Minibinder variants against a GST C-terminal domain-containing protein

The target is a GST C-terminal domain-containing protein from the Telluria group.

Target sequence: MLDFYYVATPQGQQLLMFLEETGLPFRRIPKANSLAMVDHWPMDAGEPLALQESGAMLLYLAEKAGFGLPAGMRARTEARQWLFWQKSFECHGRETAELFSTLDKQLAEQAYLCGEQYSVADIACFPWVSARGAQLAAYPSLARWFHAISQRPATQRAYGREMSTFAGAPDRPDPEVDIPALAGVLP

Starting binder sequence: MSEPERRAREALAKYLGILKALFRAGRPPTPEEAAALAQSRRELDRAARRFERELEGLPPDPDD

The predicted pose of the binder on its target:
């Protein structure tokens, strides 16, 4: 069981997307001041594990779930590099055009940031691209990638769950309703 | 460890075992695989909800 200290930021949205992709059970802790998790069922069967930093959370949870880290040392290393790179969206003076051009070039000849398989690299970057807005016409590969991820059922649940909490979407099912979370998640 | 907690942990291990195998395959799941994953997820959600209610001091849901 995960206690999830959600904050309404791109980093919080990364974790919601991951949790919806994997179905890992969690309790959303309200009114958190900073993004954090506590894993009461840690992989080593030891004491509860406190987690900080969205990139570290994604890496830990990907190992726990066996989802989101590519096979092979080279692709896993690239995924870790993207997890550090996504912090560039927080850097003062980094323009959207520069960041989107970098992503668009990476996606020119592959479906996802680390190759043909959806990974934590994509999960980490998608909320940042979403937050910067829909000015994607100049970035055709990024636009294709954004559309593909936006159509994943887990992405829609993660964003609808956020909207349901704050937008008052009255007829949406309870997120705990027994609908398969991974329908259409795998290639 | 309480019975609800033990059941939730066992259901989680089963679900994650199926999920990991499907992700490693790198191909779309077969209808049988998709059904097994969906069923295991329902069992997990039920077990996790029962454990969560125990943590909150609530009685068991008779439908769990």
């Amino acid at each position: 069981m995960l206690d999830f200290y959600y904050v309404a930021t791109p980093q919080g949205q990364q974790l919601l997307m991951f949790l919806e992709e994997t179905g890992l059970p969690f309790r959303r802790i309200p009114k958190a001041n900073s993004l954090a998790m506590v894993d009461h069922w840690p992989m080593d069967a030891g004491e509860p594990l406190a987690l900080q930093e969205s990139g570290a959370m994604l890496l830990y949870l990907a190992e726990k779930a066996g989802f989101g880290l590519p096979a092979g040392m080279r692709a896993r290393t690239e995924a870790r590099q993207w997890l550090f790179w996504q912090k560039s969206f927080e850097c003062h003076g980094r323009e959207t055009a520069e960041l989107f051009s970098t992503l668009d070039k990476q996606l020119a000849e592959q479906a996802y940031l680390c190759g043909e398989q959806y990974s934590v690299a994509d999960i980490a970057c998608f909320p940042w691209v979403s937050a910067r807005g829909a000015q994607l016409a100049a970035y055709p590969s990024l636009a294709r990638w954004f559309h593909a991820i936006s159509q994943r059922p887990a992405t829609q649940r993660a964003y609808g769950r956020e909207m349901s909490t704050f937008a008052g979407a009255p007829d949406r099912p309870d997120p705990e309703v027994d609908i398969p979370a991974l329908a259409g998640v795998l290639p | 460890m309480s019975e609800p907690e033990r059941r939730a942990r066992e259901a989680l291990a089963k679900y994650l075992g199926i999920l990991k195998a499907l992700f490693r395959a790198g191909r779309p799941p077969t209808p049988e695989e998709a059904a097994a994953l969906a069923q295991s997820r329902r069992e997990l959600d039920r077990a996790a909800r029962r454990f969560e209610r125990e943590l909150e001091g609530l009685p068991p849901d008779p439908d769990d």

Nothing here has been assayed; all structures and effects on binding are a model's predictions.

1. K20S+L22Y scores below the starting design. In the binder's first helix, Lys20 rests against target Gly66, while Leu22 has no consistent partner. The candidate cannot be placed reliably on the target. Serine may be too short to reach Gly66, but the two mutations' effects cannot be separated. The starting sequence remains the working design.

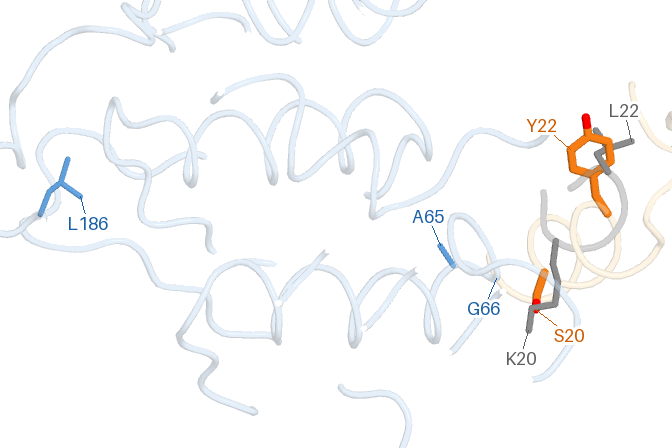
K20S+L22Y near target Ala65, Gly66 and Leu186, with old side chains in gray, new ones in orange and target residues in blue. These views use one predicted model apiece and draw its polar contacts as dashes; the text counts only contacts that most of the models share.

2. R9F is predicted to weaken binding greatly. Binder Arg9, in the first helix, lies against target Trp41, and with phenylalanine there the binding mode becomes uncertain. Arginine can offer an indole ring both a flexible chain and a positive charge, a combination that a rigid, neutral ring may fail to replace. Arg9 stays.

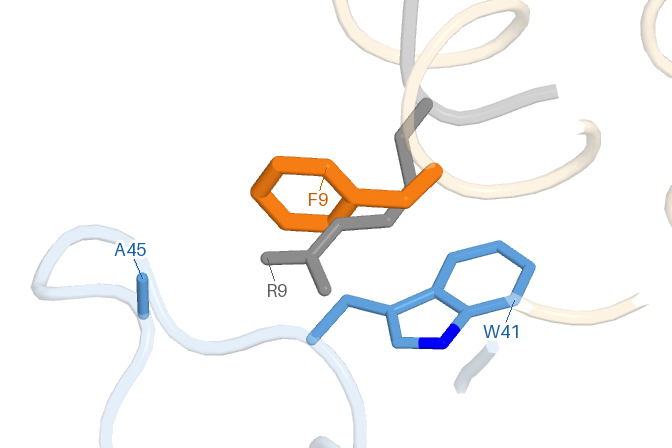
R9F beside target Trp41 and Ala45.

3. R9D underperforms the working design in silico. The modelled complex is again too uncertain to show what replaces the contact with target Trp41. Aspartate is short and negative, so it probably lacks both the reach and the charge that suit an aromatic face. The mutation is dropped.

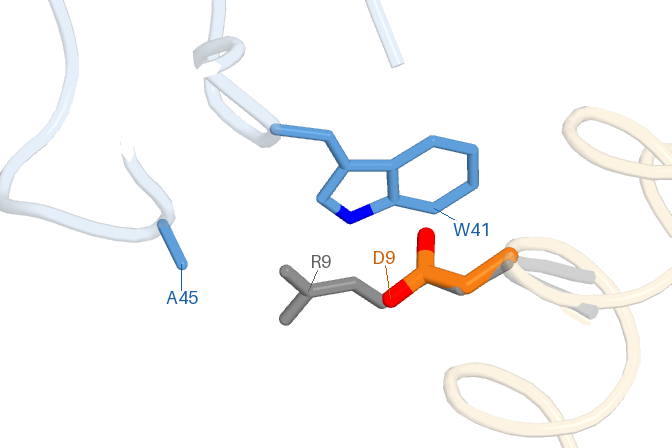
R9D, laid onto the working design's pose, with target Trp41 and Ala45.

4. With L44R, predicted affinity is lower. Leu44, in the binder's second helix, makes a nonpolar contact with target Pro25, whereas the arginine candidate finds no dependable placement. A long, charged side chain may be hard to accommodate against the proline ring, and the working design keeps leucine.

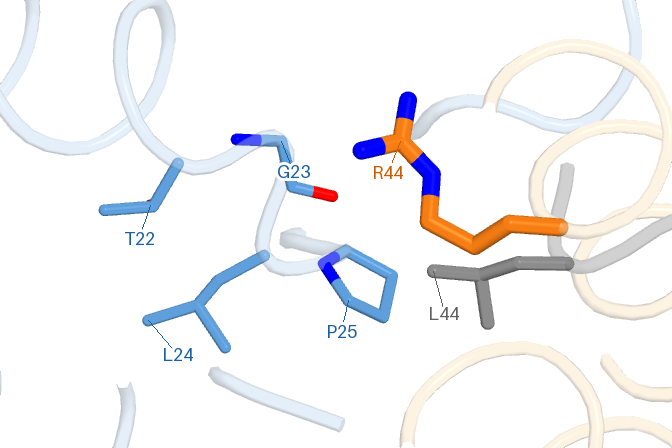
L44R alongside target Thr22, Gly23, Leu24 and Pro25.

5. L16F scores below the working design and is set aside. Leu16, midway along the binder's first helix, nestles against target Leu24 and Ala65. No trustworthy contacts can be read for phenylalanine. Since both side chains are hydrophobic, the likelier problem is the size or flat shape of the ring.

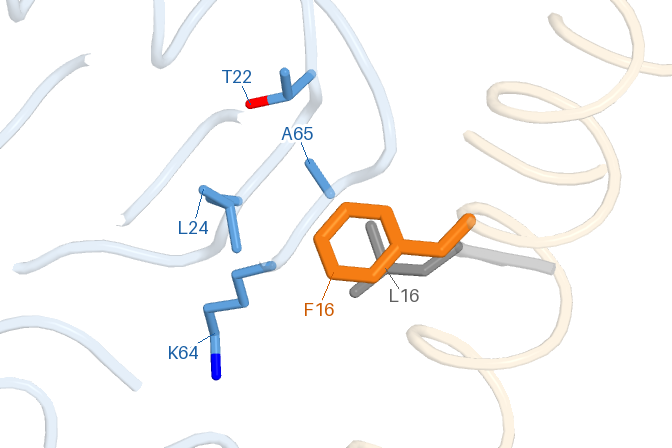
L16F among target Thr22, Leu24, Lys64 and Ala65.

6. L22I+R42Y leaves predicted affinity about the same. Neither binder position, 22 in the first helix or 42 in the second, engages the target steadily before or after. The binder does shift: its Leu16 trades target Leu24 for Lys64, its Phe23 reaches target Thr22, and its Arg41 hydrogen-bonds to the backbone of target Gly23. Binder Glu5 and Tyr15 lose their packing against target Trp41 and Thr22, respectively. These changes may cancel out, and neither mutation is kept.

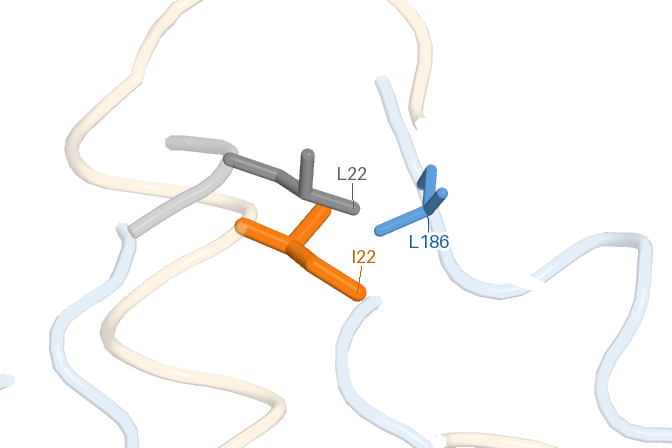
L22I with target Leu186.

7. P28R is predicted to weaken binding. Pro28 sits in the loop between the binder's helices and has no lasting contact with the target, and the candidate's placement is unreliable, so contacts do not explain the result. Proline restricts the backbone and may help hold the turn in shape. It is retained.

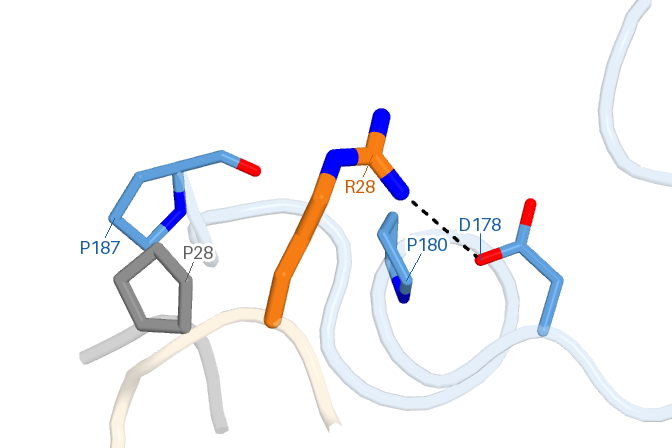
P28R near target Asp178, Pro180 and Pro187.

8. L37Y+E56D outperforms the working design in silico. Neither original residue, both in the binder's second helix, has a regular partner. In a shifted pose, Tyr37 meets target Ile179 and Asp56 forms a salt bridge with target Arg27. Binder Pro29 also reaches target Leu182, while binder Glu5 and Leu16 lose packing against target Trp41 and Leu24, respectively. A larger ring and a charge pair plausibly secure opposite ends of the helix, though neither can be credited alone. This candidate becomes the working design.

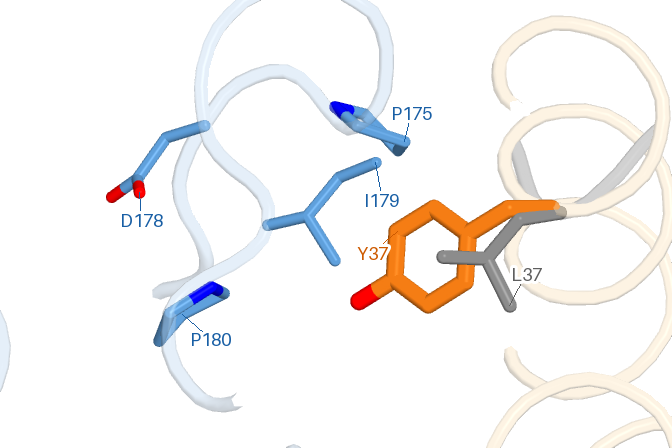
L37Y, with the old binder laid onto the new pose, beside target Pro175, Asp178, Ile179 and Pro180.

9. R9W+A38Y scores far below the working design, and both mutations are dropped. Beforehand, binder Arg9 lies along target Trp41 and Ala45 and hydrogen-bonds to the backbone of target His40, while Ala38 in the second helix only grazes target Pro175. The candidate has no convincing bound arrangement. Losing arginine fits the earlier results at position 9, but a bulky tyrosine at 38 could also contribute.

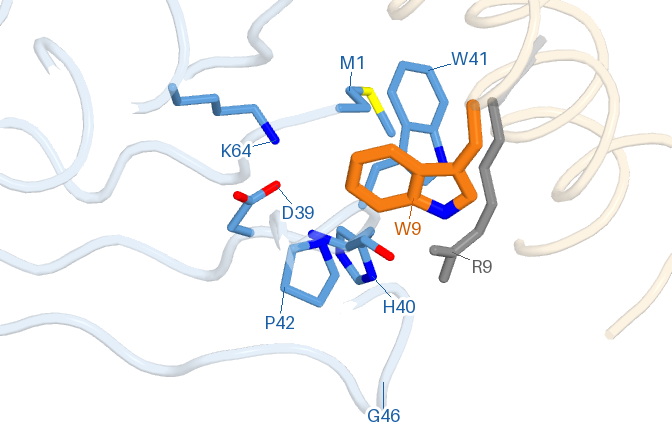
R9W, overlaid on the working design's pose, with target residues including His40, Trp41 and Pro42.

10. For A38D+D45R, predicted affinity is much lower. In the binder's second helix, position 38 gives up its faint contact with target Pro175. Asp45 brushes target Arg172, and Arg45 brushes both that residue and Pro175. Such small contact changes suggest an electrostatic cause: Arg45 brings a positive charge toward target Arg172, and Asp38 adds a negative one near the target stretch carrying Asp174 and Glu176. Either could be responsible, and neither is kept.

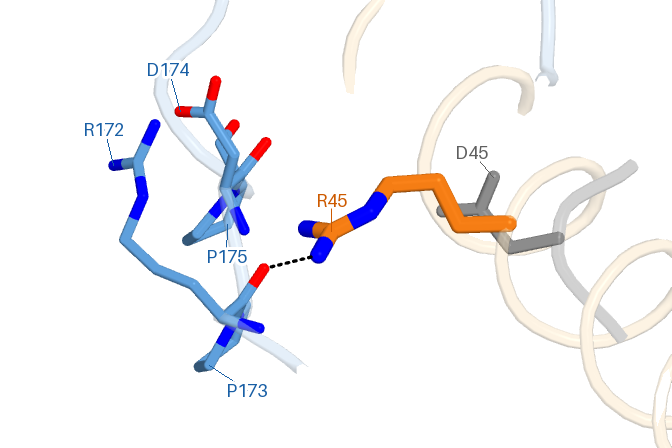
D45R beside target Arg172, Pro173, Asp174 and Pro175.

11. F23Y is predicted to strengthen binding greatly. In the working design, Phe23, near the end of the first helix, touches target Phe67 and Ala181. Tyr23 settles against target Phe67, Gly68, Leu69 and Gln117, with one hydrogen bond from its own backbone to Gln117 and another to the backbone of target Tyr118. Binder Glu5 and Leu16 also recover their lost packing. The added hydroxyl probably fixes the ring against these target loops while preserving its nonpolar contact. The mutation is carried forward.

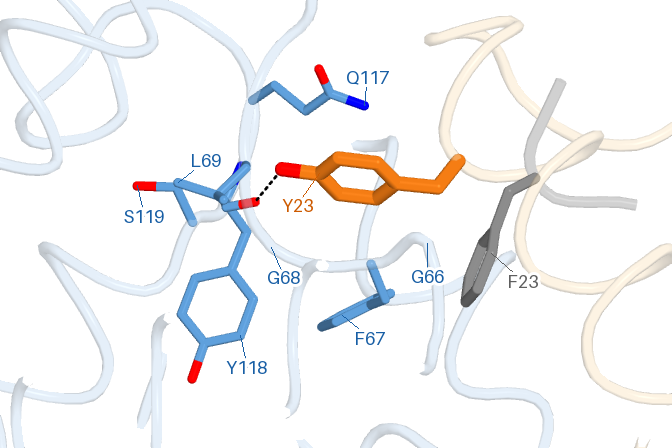
F23Y with target Gly66 through Leu69 and Gln117 through Ser119.

12. R9F, now on the working design that carries Tyr23, underperforms in silico. This time the phenylalanine is seen against target Trp41, the same partner that arginine has, so the contacts alone do not account for the loss. Arginine's charge or hydrogen-bonding ability may supply something beyond packing. Arg9 stays.

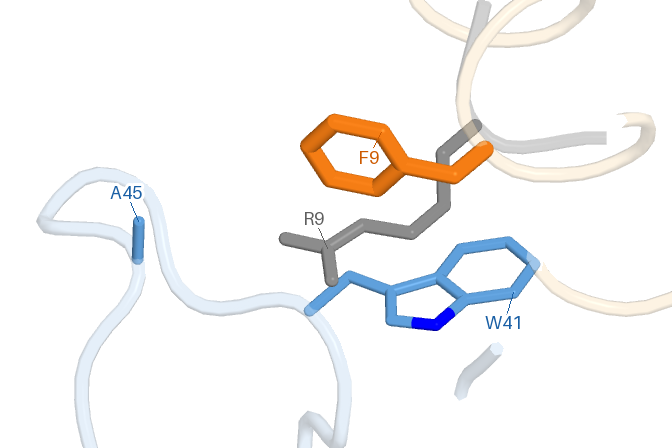
R9F next to target Trp41 and Ala45.

13. Y37W+F51Y scores above the working design. In the binder's second helix, Tyr37 contacts target Ile179 and Pro180, whereas Trp37 spreads across Pro175, Ile179 and Leu182. Further along that helix, Tyr51 keeps phenylalanine's partners, target Met1 and Trp41, and Leu55 gains a contact with target Arg27. The broad indole seems well suited to its nonpolar patch, but no candidate separates its effect from that of Tyr51. Both mutations join the working design.

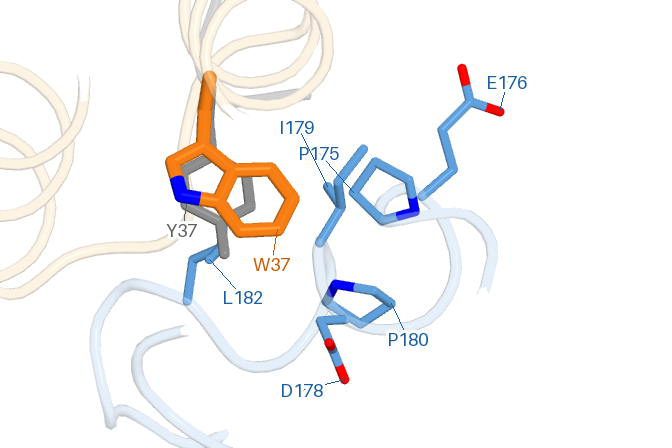
Y37W with target residues including Pro175, Ile179, Pro180 and Leu182.

14. P28W+R41Q underperforms by a wide margin in silico. In the binder's loop, Pro28 now rests on target Val185, and tryptophan instead meets target Pro180 and Pro187. In the second helix, Arg41 lies against target Gly23 and Pro175, while glutamine only skims target Arg172 and Pro173. Neighbouring binder Arg42 loses its salt bridges to target Asp174 and Glu176 and its contact with Pro175. Removing a like charge near Arg172 apparently does not offset these losses, whichever mutation causes them. The pair is dropped.

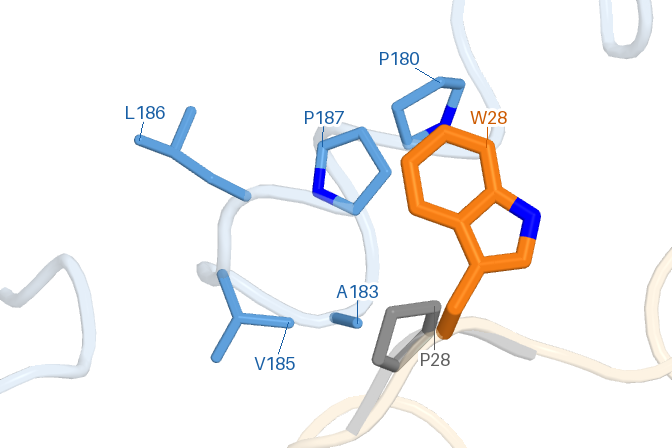
P28W near target Pro180, Ala183, Val185, Leu186 and Pro187.

15. L44N scores about level with the working design. Leucine in the second helix sits against target Pro25, whereas asparagine makes only glancing contact with target Gly23 and Pro25. Binder Arg41 also comes near the like charge of target Arg157. Taken with L44R, this suggests that the position tolerates a compact, neutral side chain more readily than a long, charged one. The mutation is not adopted.

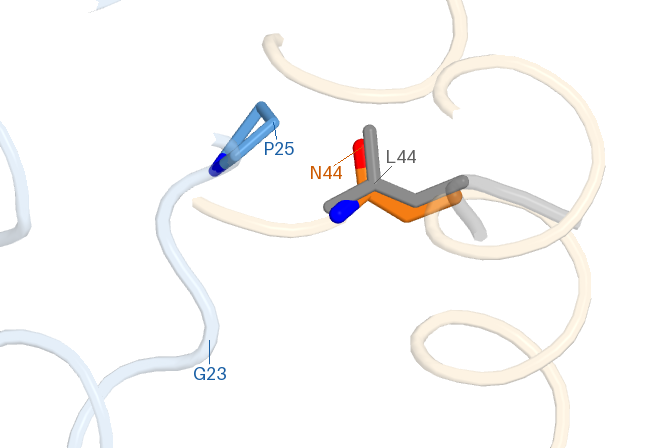
L44N beside target Gly23 and Pro25.

The best design overall is candidate 13, which carries F23Y+L37W+F51Y+E56D relative to the start. Its predicted affinity is far higher than the starting design's, and its interface is modelled with confidence.

Final binder sequence: MSEPERRAREALAKYLGILKALYRAGRPPTPEEAAAWAQSRRELDRAARRYERELDGLPPDPDD

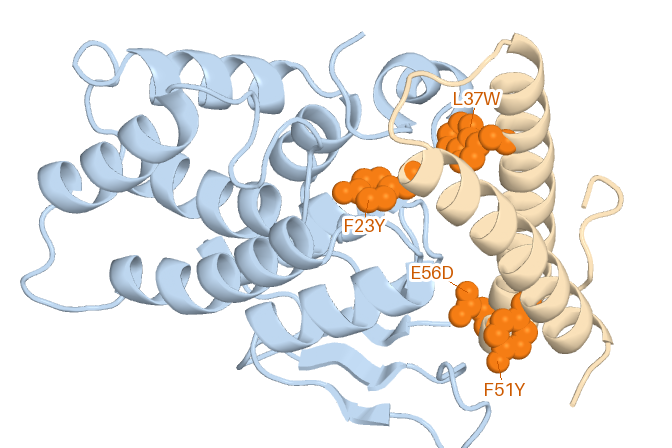
The final complex, with the target in pale blue, the binder in pale orange and the side chains changed by F23Y+L37W+F51Y+E56D as orange spheres.

The predictions favor a binder whose first helix is held at both ends. Tyrosine at 23 is the best-supported single gain, combining an aromatic contact along target Phe67 to Leu69 with a hydrogen bond to the backbone of target Tyr118. At the other end, binder Glu5, Ala8, Arg9 and Leu12 gather around target Trp41, and position 9 prefers arginine to phenylalanine or aspartate. Between them, position 16 prefers leucine to phenylalanine.

On the second helix, the predictions favor a large aromatic at 37 against target Pro175, Ile179 and Leu182, an aromatic at 51 against target Met1 and Trp41, and aspartate at 56 opposite target Arg27. They also favor keeping binder Arg41 and the salt bridges from binder Arg42 to target Asp174 and Glu176. All of these second-helix preferences rest on paired mutations.

The predictions argue against replacing binder Arg9 or the loop's Pro28, against combining an acid at 38 with a base at 45, and against arginine at 44, where leucine and asparagine fare about equally.